Target, small, acid-soluble spore protein I from Bacillales: MNIASLDLRQAVLHNMHGSSESDVRHTITDAITSGEEKMLPGLGVLLEVFWKNSSAEEQKRFIDIVQQNV

Starting minibinder: MSKIDKYIIRRQKEILKNMSPKNPHRFKIGFLTELYEQLKKAKDKLSEEEMLEKLDELYDWIAENVKKGDFSYEVGVKKIKEIFGNQ

Computed backbone of the complex, before any changes:
Amino acid sequence: MNIASLDLRQAVLHNMHGSSESDVRHTITDAITSGEEKMLPGLGVLLEVFWKNSSAEEQKRFIDIVQQNV
Amino acid sequence: MSKIDKYIIRRQKEILKNMSPKNPHRFKIGFLTELYEQLKKAKDKLSEEEMLEKLDELYDWIAENVKKGDFSYEVGVKKIKEIFGNQ
Repeated sequence: MNIASLDLRQAVLHNMHGSSESDVRHTITDAITSGEEKMLPGLGVLLEVFWKNSSAEEQKRFIDIVQQNV
Repeated sequence: MSKIDKYIIRRQKEILKNMSPKNPHRFKIGFLTELYEQLKKAKDKLSEEEMLEKLDELYDWIAENVKKGDFSYEVGVKKIKEIFGNQ
């Protein structure tokens, strides 16, 4: 029986609520420079925020950069 | 959201309010990943009340160490494993 469901996505989103531009930048740069795999799910949540709140043009720019550098 | 998720969210907000902006523990995004991995492992072994009791212990410890200036991502992950980890 599942007594509780766990939602990492929502925990990360709420943890970031009210973050300044500087806080967001530092979170991203720290996660990238650490190189630790434990940072990857959180970065994924931030990408989801970007994707859901950006224009098709912004999304395409992201896609082009990723496609050209993988 | 579960009761567990709401508890964690509330306590994280409290901890962040009490951290110095200069605190080097920018690793908090990976901290939640580690915590949730341990909770998922414990889910079949612990009741909701037991999980909340262990979370209380964890976050009270974090709050004290943030207050002292002693909290780091590495120390926090170690504490998570101590409280929730395998024998």

All structures and outcomes here come from computation, and none was measured experimentally.

## Candidate 1

Q: Any binding penalty from D5F, I9K and K40V?

A: None is predicted, and no bonus either, so the starting design remains the current lead. Binder Phe5 gives up aspartate's hydrogen bond to the target's Asp7 backbone, Lys9 keeps target His14 but loses Ala11, and position 40 stays peripheral. New contacts with target Asn15 and Met16 may compensate.

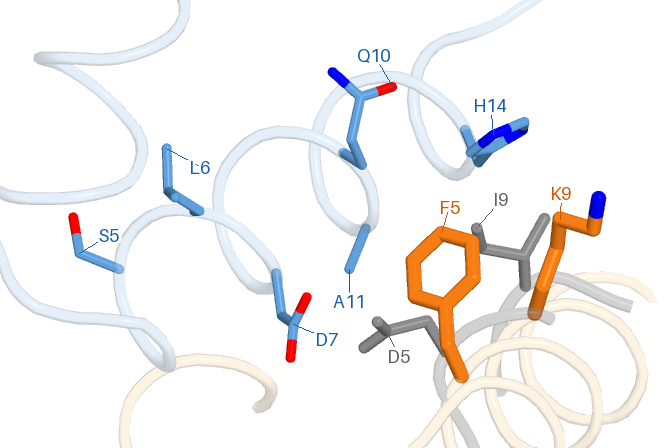
D5F and I9K near target Asp7, Ala11 and His14, with old side chains gray, new ones orange and target residues blue. The close-ups each come from a single predicted structure, whose polar contacts are dashed; the discussion ignores those that don't recur across predictions.

## Candidate 2

Q: What is your best estimate: do K40R and E48I strengthen, weaken or preserve binding?

A: They preserve it, by this estimate, and are not kept. Binder Arg40 hydrogen-bonds to the target's Leu6 backbone, and Ile48 reaches target Met1 and Ile3. Contacts with target His14 and Pro41 disappear, possibly cancelling those gains.

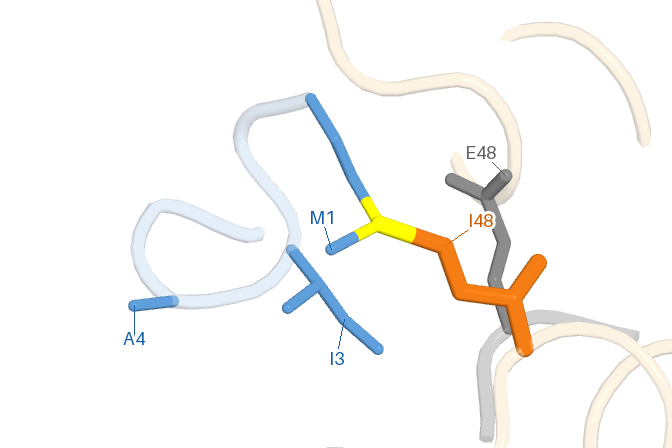
E48I beside target Met1, Ile3 and Ala4.

## Candidate 3

Q: Do G30Q and L39Y compromise binding relative to the current lead?

A: Yes, predicted binding falls, and both are dropped. In the lead's second helix, Gly30 grazes target Lys38 and Met39, while Leu39 rests on target Leu6. Larger side chains might crowd either site, but the model finds no reliable arrangement to inspect.

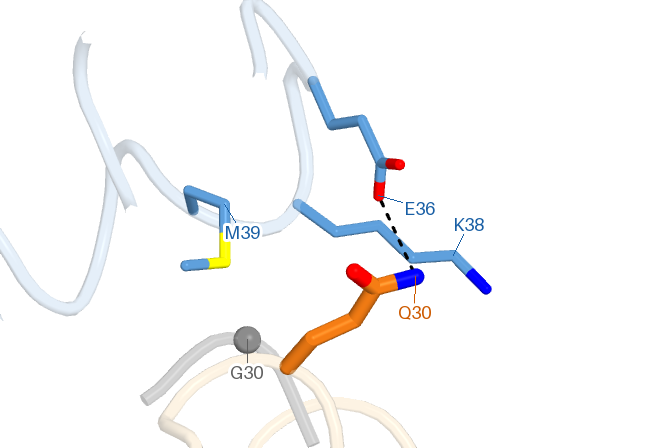
G30Q near target Glu36, Lys38 and Met39.

## Candidate 4

Q: Should I prioritize F27M with E48V when choosing binders to make?

A: No, expected binding falls sharply, so the lead stands. Binder Phe27 only brushes target Asp30, and binder Glu48 has no steady partner. The variant cannot be placed confidently, and these sparse contacts do not explain why.

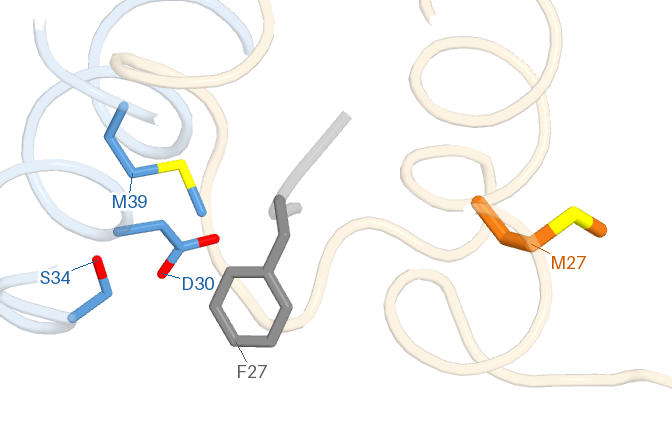
F27M, overlaid on the earlier pose, near target Asp30, Ser34 and Met39.

## Candidate 5

Q: Which binds more strongly, the variant with D5I and L39F or the current lead?

A: Neither; they look equivalent in the prediction, and the lead stays. Binder Ile5 and Phe39 both maintain contact with target Leu6, a suitable partner for hydrophobic side chains. The hydrogen bond to target Asp7 is again lost, suggesting it is dispensable here.

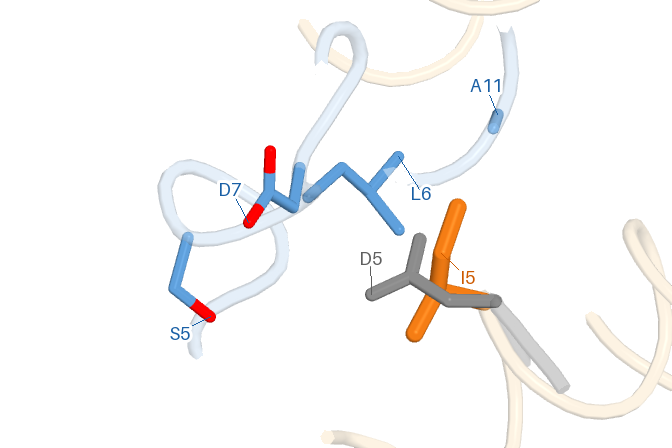
D5I beside target Leu6 and Asp7.

## Candidate 6

Q: Is binding increased, decreased or unchanged by L16K and Y36L?

A: Greatly decreased, as modelled, so neither is kept. Binder Tyr36 spans target Leu6, Asp7, Leu8 and Ala11, a surface that leucine may be too small to cover. Without a dependable pose, the new charge at binder position 16, near target Asn15, also remains a suspect.

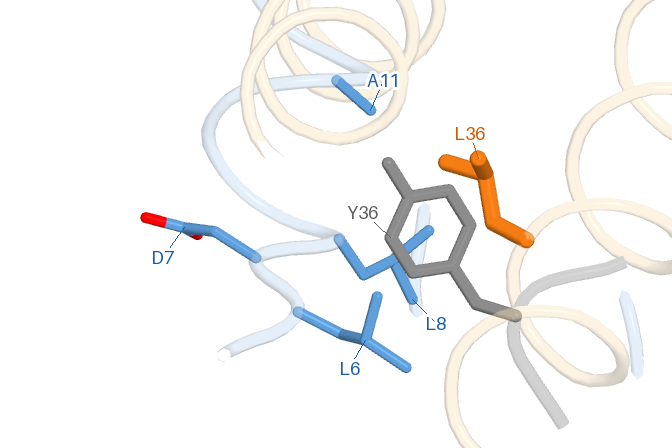
Y36L, overlaid on the earlier pose, with target Leu6, Asp7, Leu8 and Ala11.

## Candidate 7

Q: Any binding penalty from H25F, K28R and I29F?

A: None; the prediction is a bonus, and this becomes the current lead. Binder Ile29, in the second helix, occupies a largely hydrophobic patch of target Val12, Thr27, Met39, Gly42 and Leu46. The larger Phe29 also reaches target Met16 and Leu43. Binder Phe25 and Arg28 make no steady contacts, so fuller packing at 29 is a plausible cause, though not an isolated one.

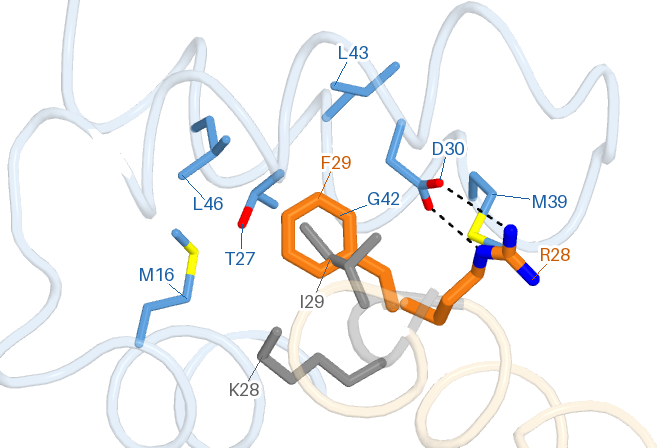
I29F and K28R with target Met16, Thr27, Met39 and Leu43.

## Candidate 8

Q: By your best estimate, do E34K and K40R strengthen, weaken or preserve binding?

A: They weaken it, by this estimate, and are discarded. Binder Glu34 and Glu37 both form salt bridges with target Lys38. The variant loses both bridges and sets one lysine against another. Charge reversal is the likelier culprit, since K40R appears tolerated in candidate 2.

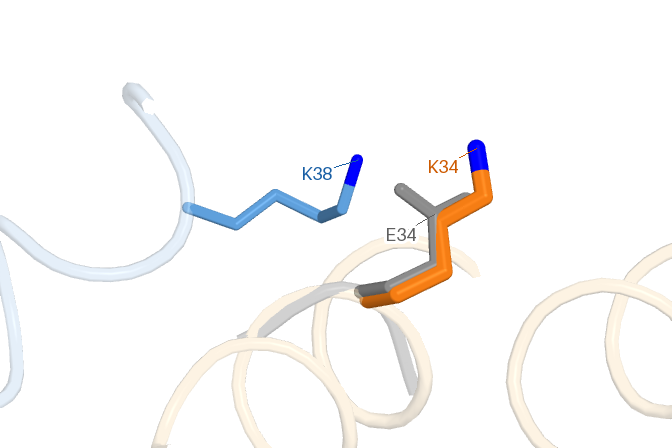
E34K beside target Lys38.

## Candidate 9

Q: Do I9L and F29L compromise binding relative to the current lead?

A: Yes, severely in the prediction, and the lead is retained. Binder Ile9 lies against target Ala11 and His14, while binder Phe29 fills the hydrophobic patch. Leucine keeps both positions hydrophobic, yet no trustworthy complex emerges, suggesting that shape matters at one or both.

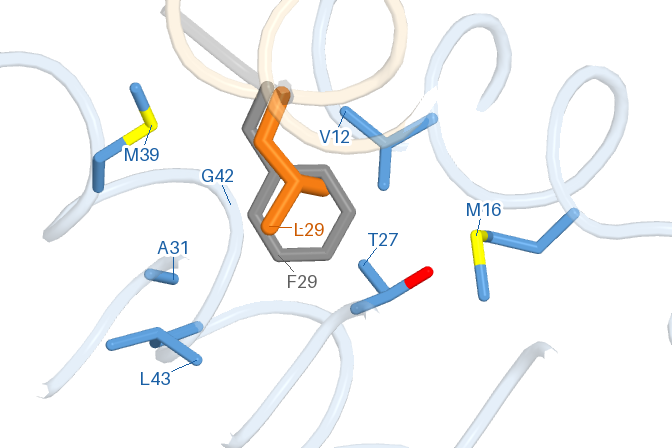
F29L among target Val12, Met16, Met39 and Leu43.

## Candidate 10

Q: Should I prioritize N18L with R28K?

A: Yes, predicted binding rises, making this the current lead. The binder's restored Lys28 meets target Asn15 through packing and a backbone hydrogen bond. Binder Gln12 and Leu16 also close on that asparagine as Leu32 leaves it, and binder Phe25 gains target Ala31. Binder Leu18 has no steady partner but could contribute indirectly, since leucine favors helices.

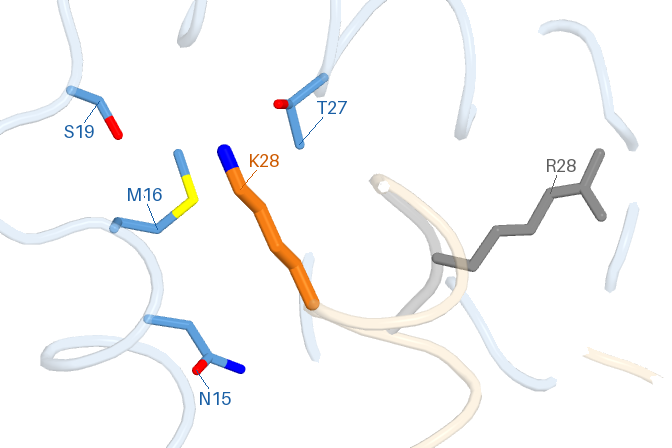
R28K near target Asn15, Met16 and Thr27, with the old binder overlaid on the new pose.

## Candidate 11

Q: How does the variant with D5V, N23D and F25L rank against the current lead?

A: The lead is predicted to bind far more strongly and stays. Its Phe25 now covers target Thr27, Asp30, Ala31, Ser34 and Met39, and leucine loses the last three. Binder Val5 also lets go of target Asp7, while binder Asp23 may be repelled by target Asp30. Any of these could contribute.

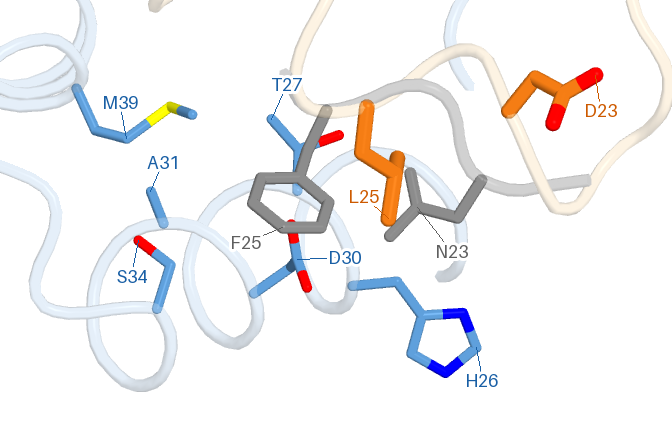
F25L and N23D near target Thr27, Asp30, Ala31 and Met39.

## Candidate 12

Q: Would you classify binding with F25Y, Y36G and E37W as increased, decreased or unchanged?

A: Decreased, by a large predicted margin, so none carries forward. Binder Gly36 lacks the ring that covers target Leu6 through Leu8, Trp37 cannot form a salt bridge with target Lys38, and Tyr25 adds a hydroxyl to a well-packed ring. The binding geometry is uncertain, and the effects cannot be separated.

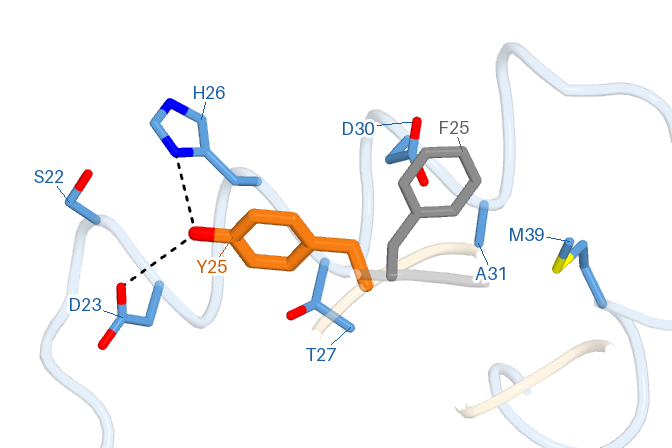
F25Y near target Thr27, Asp30, Ala31 and Met39.

## Candidate 13

Q: Do Q12K and L16E compromise binding?

A: Yes, the computed loss is large, and both are rejected. In the lead's first helix, Gln12 hydrogen-bonds to target Asn15 and Leu16 leans against it. Charged replacements may be costly to bury around this neutral amide, though no reliable structure confirms that.

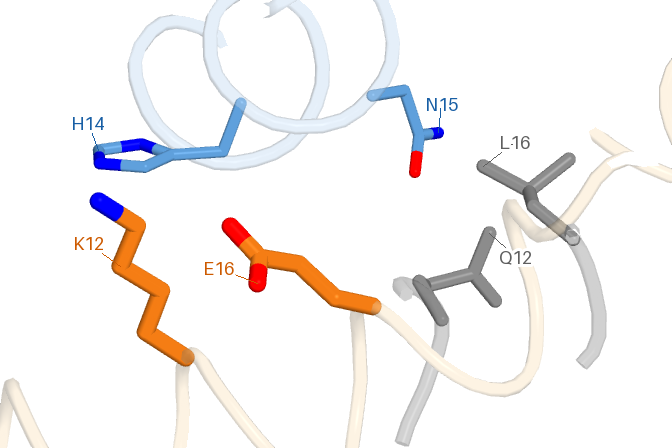
Q12K and L16E, overlaid on the earlier pose, beside target His14 and Asn15.

## Candidate 14

Q: Would you estimate that N23Q, F25N and E37S strengthen, weaken or preserve binding?

A: They weaken it, by this estimate, leaving the lead in place. Binder Asn25 hydrogen-bonds to target Thr27 but gives up Ala31, Ser34 and Met39. Binder Ser37 loses the bridge to target Lys38, and binder Gln23 finds no steady partner. New polar contacts apparently cannot make up the difference.

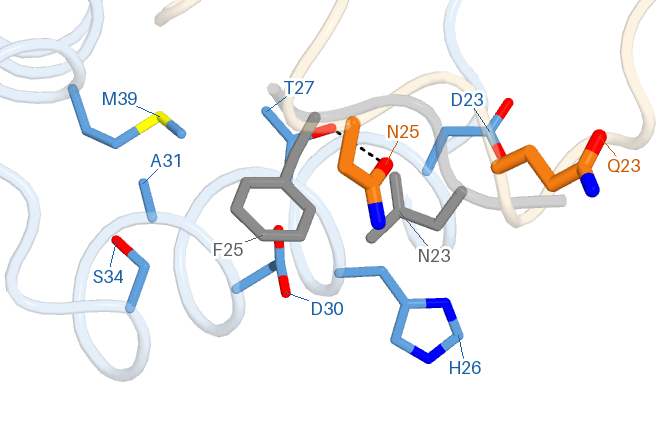
F25N and N23Q with target Thr27, Asp30, Ala31 and Ser34.

## Candidate 15

Q: Do F29N and E37D compromise binding relative to the current lead?

A: Yes, modelled binding is weaker, so neither is adopted. Binder Asn29 hydrogen-bonds to the backbone of target Met39 and Gly42 but abandons most of the hydrophobic patch, and binder Phe25 shifts its contacts. Binder Asp37 still bridges to target Lys38, which points toward lost packing as the cause.

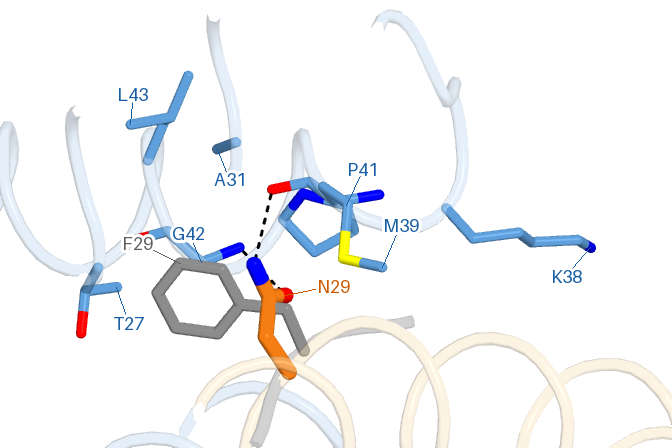
F29N beside target Met39, Gly42 and Leu43.

## Candidate 16

Q: Should a binder with D5Y and T33I be a priority to make?

A: No, expected binding drops steeply, and the lead holds. Binder Thr33 hydrogen-bonds to the target's Lys38 backbone, which isoleucine's side chain cannot do. Binder position 5 accepts a ring in candidate 1, so T33I seems more suspect, although the variant's placement is unresolved.

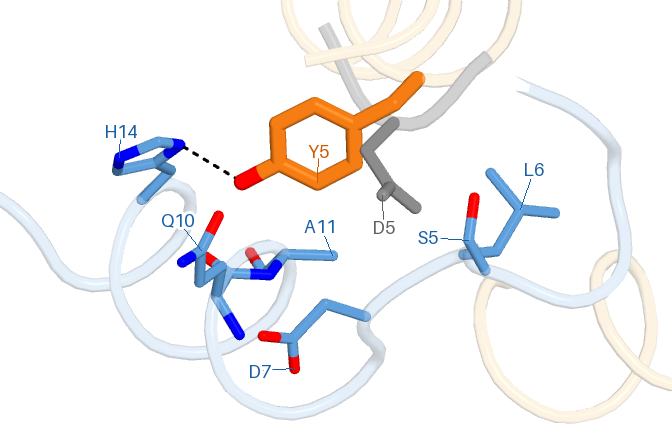
D5Y near target Leu6, Asp7 and Gln10.

## Candidate 17

Q: Which binds more strongly, the variant with Y7F and N23P or the current lead?

A: The variant appears stronger in the prediction and becomes the current lead. Neither new residue touches the target steadily. Binder Ile9 gains target Gln10, while binder Gln12 loses packing against target Asn15, which hardly explains the improvement. Proline might stiffen the loop before the binder's second helix.

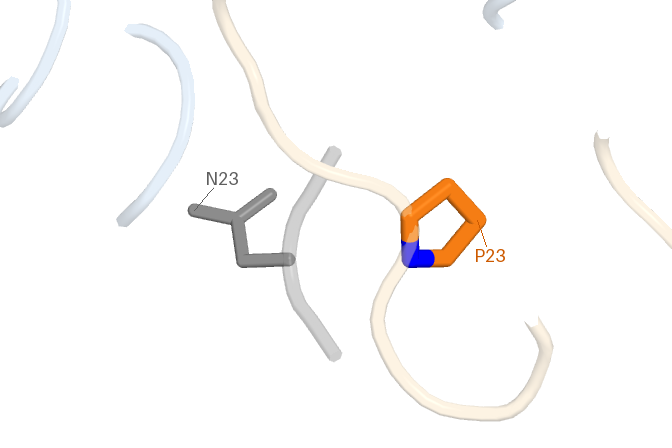
N23P, with the old binder overlaid on the new pose and no target residue near enough to draw.

## Candidate 18

Q: Do I9N and E48M leave binding increased, decreased or unchanged?

A: Strongly decreased, as computed, and both are dropped. Binder Ile9 sits against target Gln10, Ala11 and His14, whereas Asn9 hydrogen-bonds to target Ser5. The binder shifts, losing contacts with target Leu6, and its Met48 only skims target Asn2 and Ile3. Isoleucine probably helps seat the first helix, although lysine, with its long aliphatic stem, is tolerated in candidate 1.

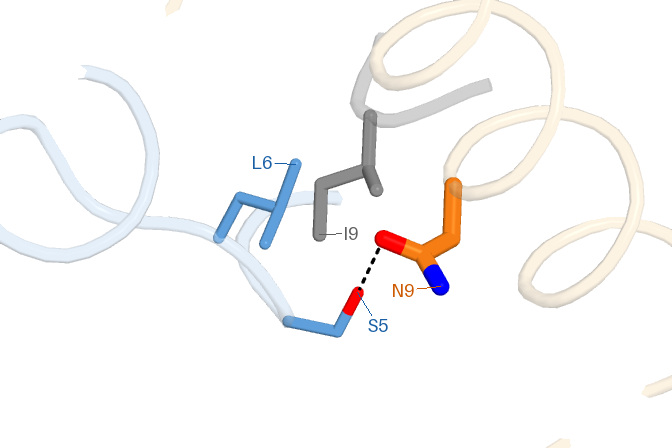
I9N near target Ser5 and Leu6, with the old binder overlaid on the new pose.

## What the target wants

The best design is candidate 17, which carries Y7F, N18L, N23P, H25F and I29F. It has a confidently modelled interface and is predicted to bind far better than the start.

Final sequence: MSKIDKFIIRRQKEILKLMSPKPPFRFKFGFLTELYEQLKKAKDKLSEEEMLEKLDELYDWIAENVKKGDFSYEVGVKKIKEIFGNQ

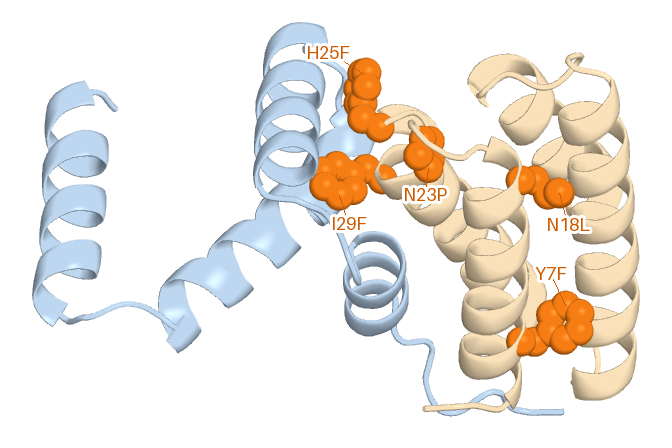
The final complex, with the target pale blue, the binder pale orange and side chains that differ from the start as orange spheres.

The predictions favor a second helix bearing three aromatic rings: Phe29 in the target's hydrophobic patch around Val12, Met16, Met39 and Leu43, Phe25 across target Thr27 to Ser34, and Tyr36 over target Leu6 to Ala11. Around target Lys38, they favor acidic side chains at binder positions 34 and 37, plus threonine at 33 to bond to its backbone. Binder Ile9 supplies hydrophobic packing near target Ala11, while binder Gln12, Leu16 and Lys28 surround target Asn15.

They disfavor smaller or polar replacements for the rings, even when hydrogen bonds are gained, as well as positive charge beside target Lys38 and charges at binder positions 12 and 16. Extra contacts with the target's first few residues bring no predicted net benefit. Because every candidate combines mutations, each preference for a single position remains an inference.